A binder for this bacterial (2Fe-2S)-binding protein faced a mixed chemical problem. The site combined loops bearing cysteine and glycine, where backbone makes up much of the available surface, with helices carrying hydrophobic, hydroxyl and charged side chains.

The target sequence was: MDPDDEVCLCFHVPLRKIRTYLAREDPPVASLISECLGAGTGCQWCVPFLKALHAQHQKGTEPDLKVSPEQYTRARSSFHKSGERDEEVLRDAGAGEDVGGEGDRTV

The starting design, a 69-residue minibinder, was: SASPEAILAKIDERYTPPQVLRHVQRTLAGIRAAHRRAIETGAPARVREFYGRQEAIFERILERVRARQ

The two are predicted to dock like this:
């Protein structure tokens, strides 16, 4: 995913802004990412991906989602219809791993 | 931070009215649980205060959604 690609499609929050927020604020829980323009507070499609980005930051790696924006957007449309997130997209983005109980955005 | 009205508008764009109610109820229940856990575990004040604000926001949203019925 490129820095200008949107992670939160409800509030149009790009990966670049989430990276900047994580570096600046170093939040102890992923849910605090919602201070970045409301990320994750809408339809909640992006919540496990925000948790994955937060976990990567905590490990000292550059936060990234290993999915194309087209794959991401298509899977979001599916989620709105079915209520379920595609397991392959979660896994490919590194969001398939349970990031623990701390700071769950959706709690 | 997004306002209750801005958040509800984004939820309304993506869900049917019954789905909106269910989505808001599930979200608020999750926020309440995280807030209780943050208190019980002695989480930093920043975290506890954040969940308190989120709880208030989603209680306001739920009030608005229920008023529609």

All structures were computed, and every effect came from comparing predicted interfaces rather than from measurement. Each variant was built on the working design, the best ranked up to that point.

Round 1 made the substitution p.Ile7Gln in the binder's first helix, where isoleucine rested against target Thr41. With it, predicted affinity fell sharply. No reliable binding mode emerged, perhaps because a polar amide replaced a nonpolar contact poorly.

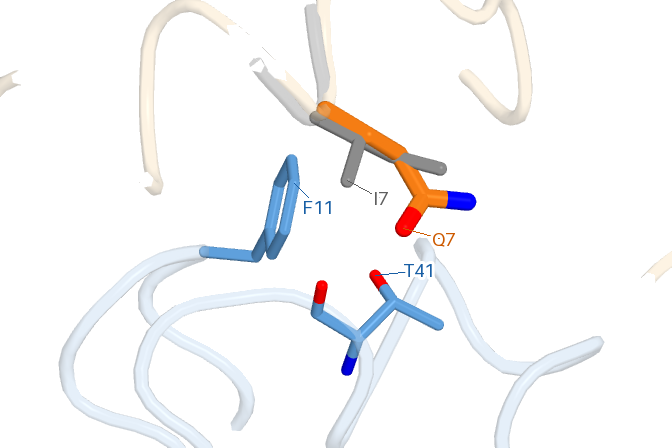
The p.Ile7Gln variant is laid onto the earlier pose near target Phe11 and Thr41, with the old side chain gray, the new one orange and target residues blue. Throughout, dashed lines are the polar contacts of just the one model drawn; only those that persist from model to model count as bonds in the text.

Round 2 tried p.Ile7Leu at the same contact with target Thr41. This binder was predicted to bind far less avidly than the working design, and it could not be placed with confidence. Since leucine is also hydrophobic, isoleucine's beta-branched shape probably mattered.

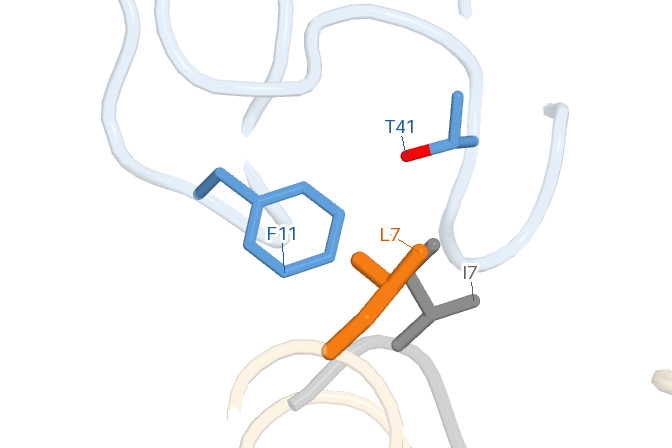
The p.Ile7Leu substitution is shown with target Phe11 and Thr41.

Round 3 combined p.Lys10Arg + p.Tyr15Lys + p.His23Arg. Binder Lys10 had touched target Cys10 and Phe11, while binder Tyr15 and His23 had hydrogen-bonded to the target backbone at Cys43 and Gly42, respectively. Given these substitutions, the variant was expected to fall far short of the working design in binding. Its placement was uncertain. Losing the backbone bonds was a plausible cause, but no substitution was isolated.

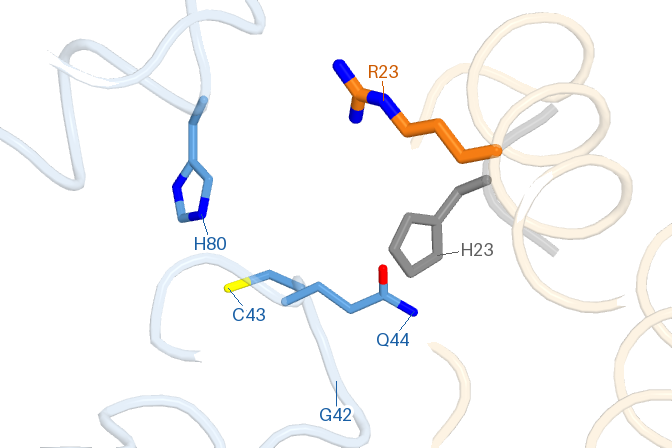
The p.His23Arg substitution is laid onto the earlier pose beside target Gly42, Cys43, Gln44 and His80.

Round 4 introduced p.Ala2Ser + p.Gly30Asn + p.Ile31Ser. Binder Ala2 had met target Phe11; in the second helix, Gly30 had no stable partner and Ile31 met target Val107. On its own, this variant seemed likely, by prediction, to bind much less tightly. No dependable complex resulted, possibly because two nonpolar contacts became polar together.

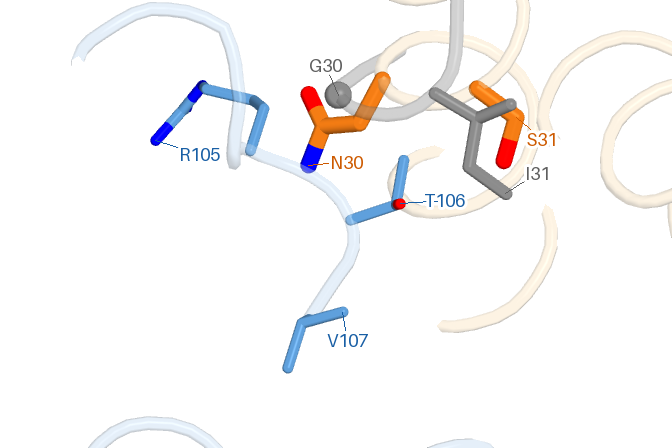
The p.Gly30Asn + p.Ile31Ser substitutions appear with target Arg105, Thr106 and Val107.

Round 5 tested p.Lys10Ile in the first helix, where lysine lay against target Cys10 and Phe11. What this did to predicted binding was improve it, and the substitution was kept. Isoleucine retained both contacts and added target Gly42, suggesting that a branched hydrocarbon fitted this uncharged patch.

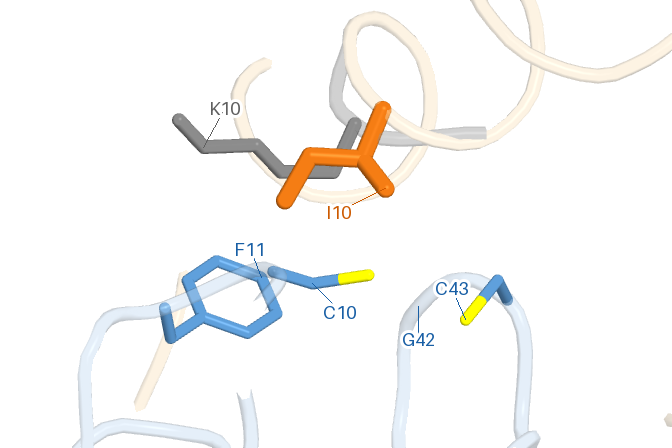
The p.Lys10Ile substitution is shown with target Cys10, Phe11, Gly42 and Cys43.

Round 6 placed p.Ala2Pro in the binder's N-terminal loop, where alanine touched target Phe11. The variant's computed affinity increased, and it became the working design. Proline reached target Leu37 and Gly38 as well as Phe11, so its compact ring probably supplied useful surface while stiffening the loop. Elsewhere, binder Arg14 gained a hydrogen bond to target His80 and was no longer close to target Arg76.

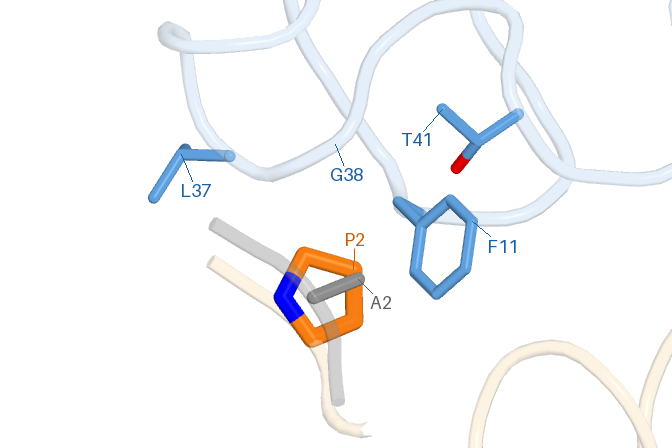
The p.Ala2Pro substitution appears with target Phe11, Leu37, Gly38 and Thr41.

Round 7 made p.Arg14Val at the end of the first helix, where arginine contacted target Cys43 and His80 and hydrogen-bonded to the latter. With this substitution, predicted affinity rose, and valine was carried forward. It touched both residues without the hydrogen bonds. Binder Tyr15 gained contact with target His80, although binder Ile10 lost target Gly42. The smaller side chain may have let its neighbours settle more favorably.

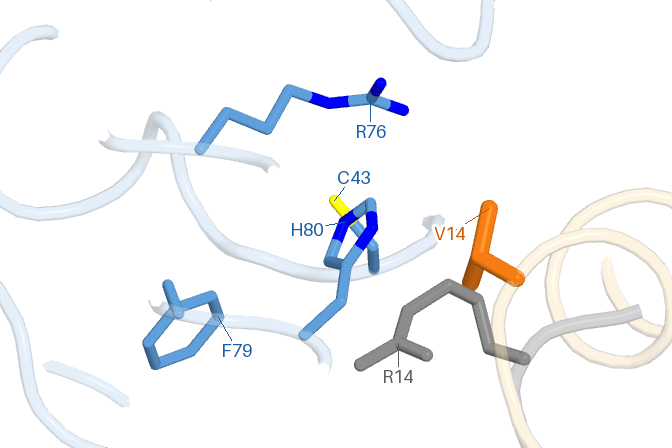
The p.Arg14Val substitution is shown with target Cys43, Arg76, Phe79 and His80.

Round 8 tried p.Ala6Gln at a first-helix position that only grazed target Phe11. This binder was expected to bind about as avidly as the working design, which stayed unchanged. Glutamine found no lasting partner and binder Pro2 lost target Leu37, apparently at little cost.

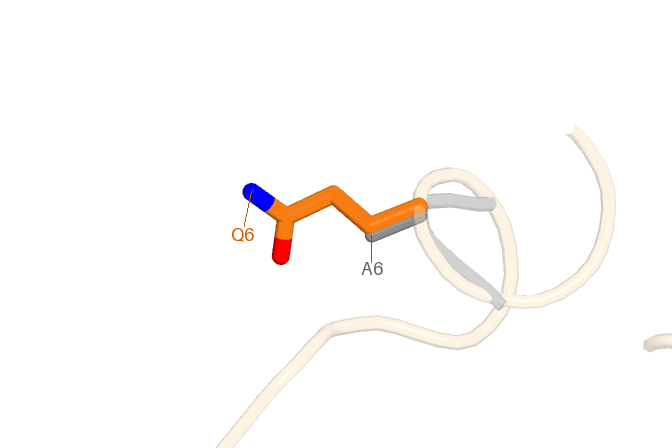
The p.Ala6Gln substitution is shown with no target residue near enough to draw.

Round 9 combined p.Ile7Tyr + p.Val14His + p.Gln19Trp. Binder Ile7 had touched target Thr41, Val14 had touched target Cys43 and His80, and Gln19 had hydrogen-bonded to that histidine's backbone. Given these substitutions, binding was expected to fall well short of the working design's. Tyrosine contacted target Phe11 and Thr41 and bonded to the Thr41 backbone, but neither of the other new residues held a steady contact. Binder Tyr15 lost its backbone bond, and Pro2 lost target Leu37 and Gly38. The added bulk may have unseated this region, though no single substitution could be blamed.

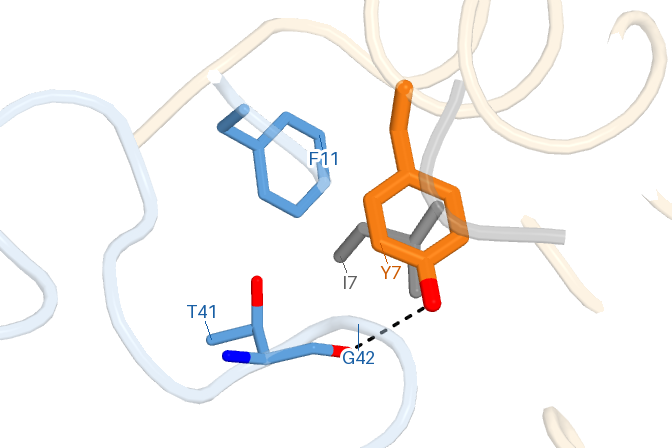
The p.Ile7Tyr substitution appears with target Phe11, Thr41 and Gly42.

Round 10 tested p.Val14Pro, replacing the valine against target Cys43 and His80. Taken alone, it was predicted to make binding far less tight, and no convincing pose was found. Proline lacks a backbone amide hydrogen and may have distorted the helix just before binder Tyr15.

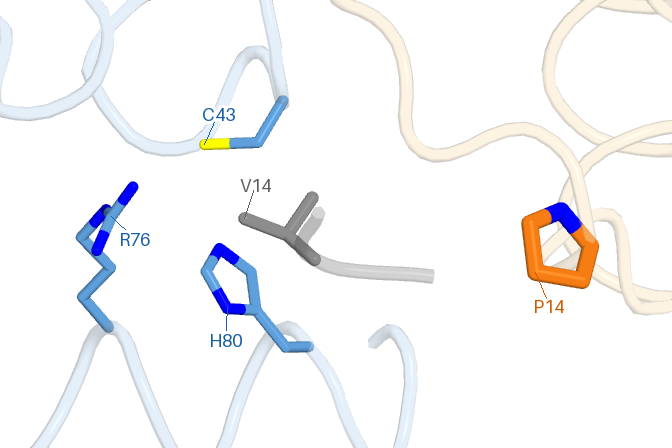
The p.Val14Pro variant is laid onto the earlier pose near target Cys43, Arg76 and His80.

Round 11 made p.Ala6Thr, where alanine brushed target Phe11. What this did to modelled binding was essentially nothing, and alanine stayed. Threonine made the same glancing contact, consistent with a position at the rim of the interface.

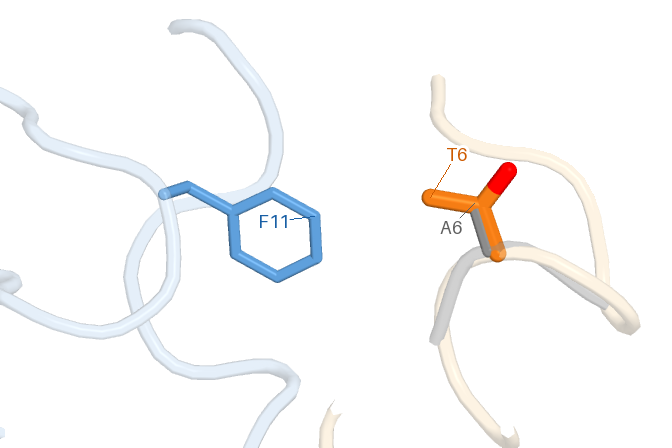
The p.Ala6Thr substitution is shown with target Phe11.

Round 12 placed p.Val47Tyr in the third helix, where valine sat against target Pro28 and Val29. The variant's predicted affinity decreased greatly. Tyrosine kept only Val29, while binder Gln19 lost its bond to target His80 and binder Thr27 its packing against target Gln44. The ring was probably too large and shifted the binder.

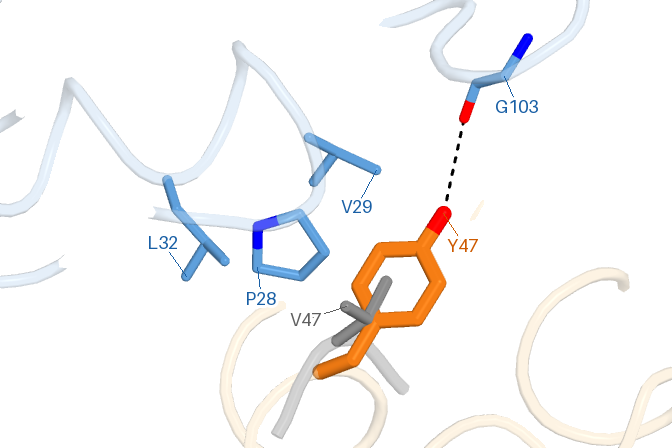
The p.Val47Tyr substitution appears with target Pro28, Val29, Leu32 and Gly103.

Round 13 tried p.Pro2Phe, where proline covered target Phe11, Leu37 and Gly38. With this substitution, computed affinity fell. Phenylalanine kept the same partners, but binder Ile7 lost target Thr41, suggesting that the larger ring, or the freer backbone, displaced the first helix.

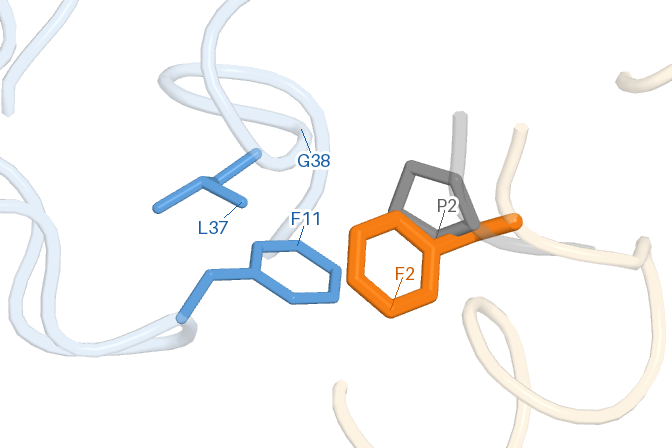
The p.Pro2Phe substitution is shown with target Phe11, Leu37 and Gly38.

Round 14 made p.Phe50Asp in the third helix, where phenylalanine lay on target Ser31 and Leu32. This binder was expected to bind much less avidly than the working design, and its position on the target was unresolved. Removing the ring and putting a negative charge near target Glu35 could both have contributed.

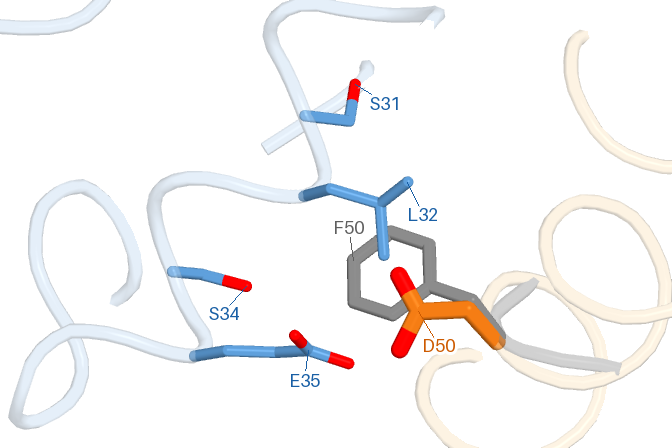
The p.Phe50Asp variant is laid onto the earlier pose near target Ser31, Leu32, Ser34 and Glu35.

Round 15 tested p.Phe50Trp at the same contact with target Ser31 and Leu32. Given this substitution, the variant was expected to trail the working design in binding by a wide margin. Tryptophan kept both partners, bonded to the Ser31 backbone and reached target Ser34 and Glu35. However, binder Ile11 lost target Gly42, and binder Thr27 lost target Gln44. Accommodating the larger ring apparently cost more elsewhere than it gained locally.

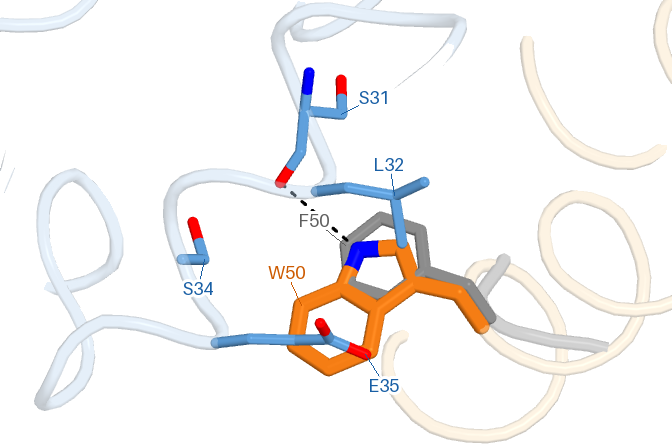
The p.Phe50Trp substitution appears with target Ser31, Leu32, Ser34 and Glu35.

Round 16 introduced p.Arg26Met in the second helix, where arginine lay near the similarly charged target Arg105. Taken alone, the variant was predicted to bind about as tightly as the working design, and it was not kept. Methionine skimmed Arg105, to which binder His23 gained a hydrogen bond. The repulsion had presumably been a minor burden.

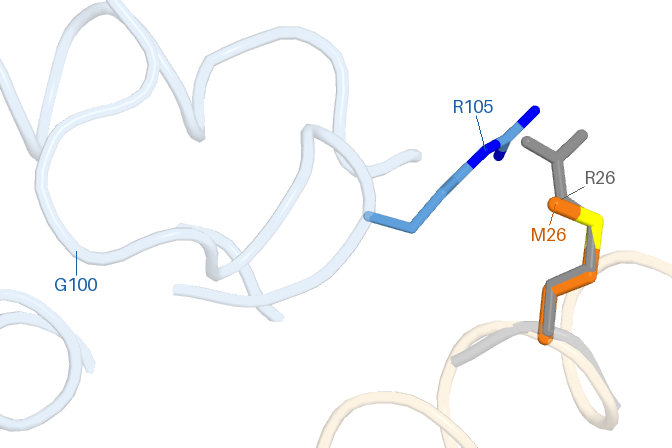
The p.Arg26Met substitution is shown with target Gly100 and Arg105.

Round 17 combined p.Ile10Lys + p.Phe50His + p.Arg64Leu. Binder Ile10 had touched target Cys10 and Phe11, Phe50 had touched target Ser31 and Leu32, and Arg64 in the third helix had no regular partner. What the combination did to predicted binding was improve it, and all three were kept. Lysine held the same contacts as isoleucine, and leucine remained unengaged. Histidine preserved the ring's packing and hydrogen-bonded to both the backbone and side chain of target Ser31.

Binder Gln54 also gained a bond to target Ser34 and Ile7 reached target Phe11, while binder Tyr51 lost its bond to target Ser31 and Val14 lost target Cys43. A compact polar ring plausibly suited the serine, but histidine could not be credited alone, nor was the restored lysine shown to be helpful.

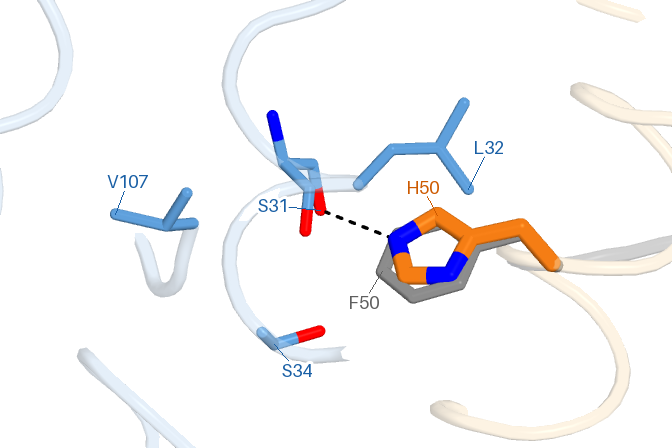
The p.Phe50His substitution appears with target Ser31, Leu32, Ser34 and Val107.

The best design overall carried p.Ala2Pro + p.Arg14Val + p.Phe50His + p.Arg64Leu and ranked far above the start, with a confidently predicted interface. Its sequence was: SPSPEAILAKIDEVYTPPQVLRHVQRTLAGIRAAHRRAIETGAPARVREHYGRQEAIFERILELVRARQ

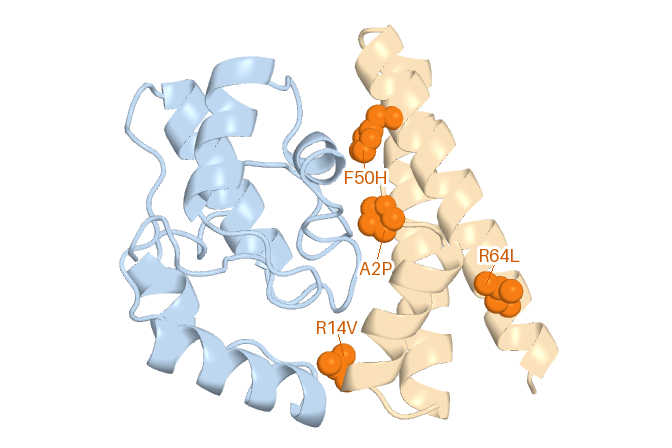
The whole final complex is shown with the target pale blue, the binder pale orange and side chains differing from the start as orange spheres.

For this target, the predictions favored compact nonpolar side chains against the loops: binder Pro2 and Ile7 around target Phe11 and Thr41, and binder Val47 on target Pro28 and Val29. They also preferred valine to arginine at binder position 14, beside target His80. At binder position 10, isoleucine beat lysine in the only direct comparison, although the best design carried lysine. Binder position 50 called for a modest ring, phenylalanine or histidine, against target Ser31 and Leu32.

The best model also retained polar contacts that were not tested singly. Binder Tyr15, Gln19 and His23 bonded to target backbone, Thr27 bonded to target Gln44, and binder Arg46 and Arg53 formed salt bridges with target Glu25 and Glu35. Binder positions 6 and 26 tolerated the substitutions tried. The predictions disfavored replacing binder Ile7, even with leucine, as well as proline at position 14, aspartate at 50, and larger rings at 2, 47 or 50, each of which cost contacts elsewhere in the interface.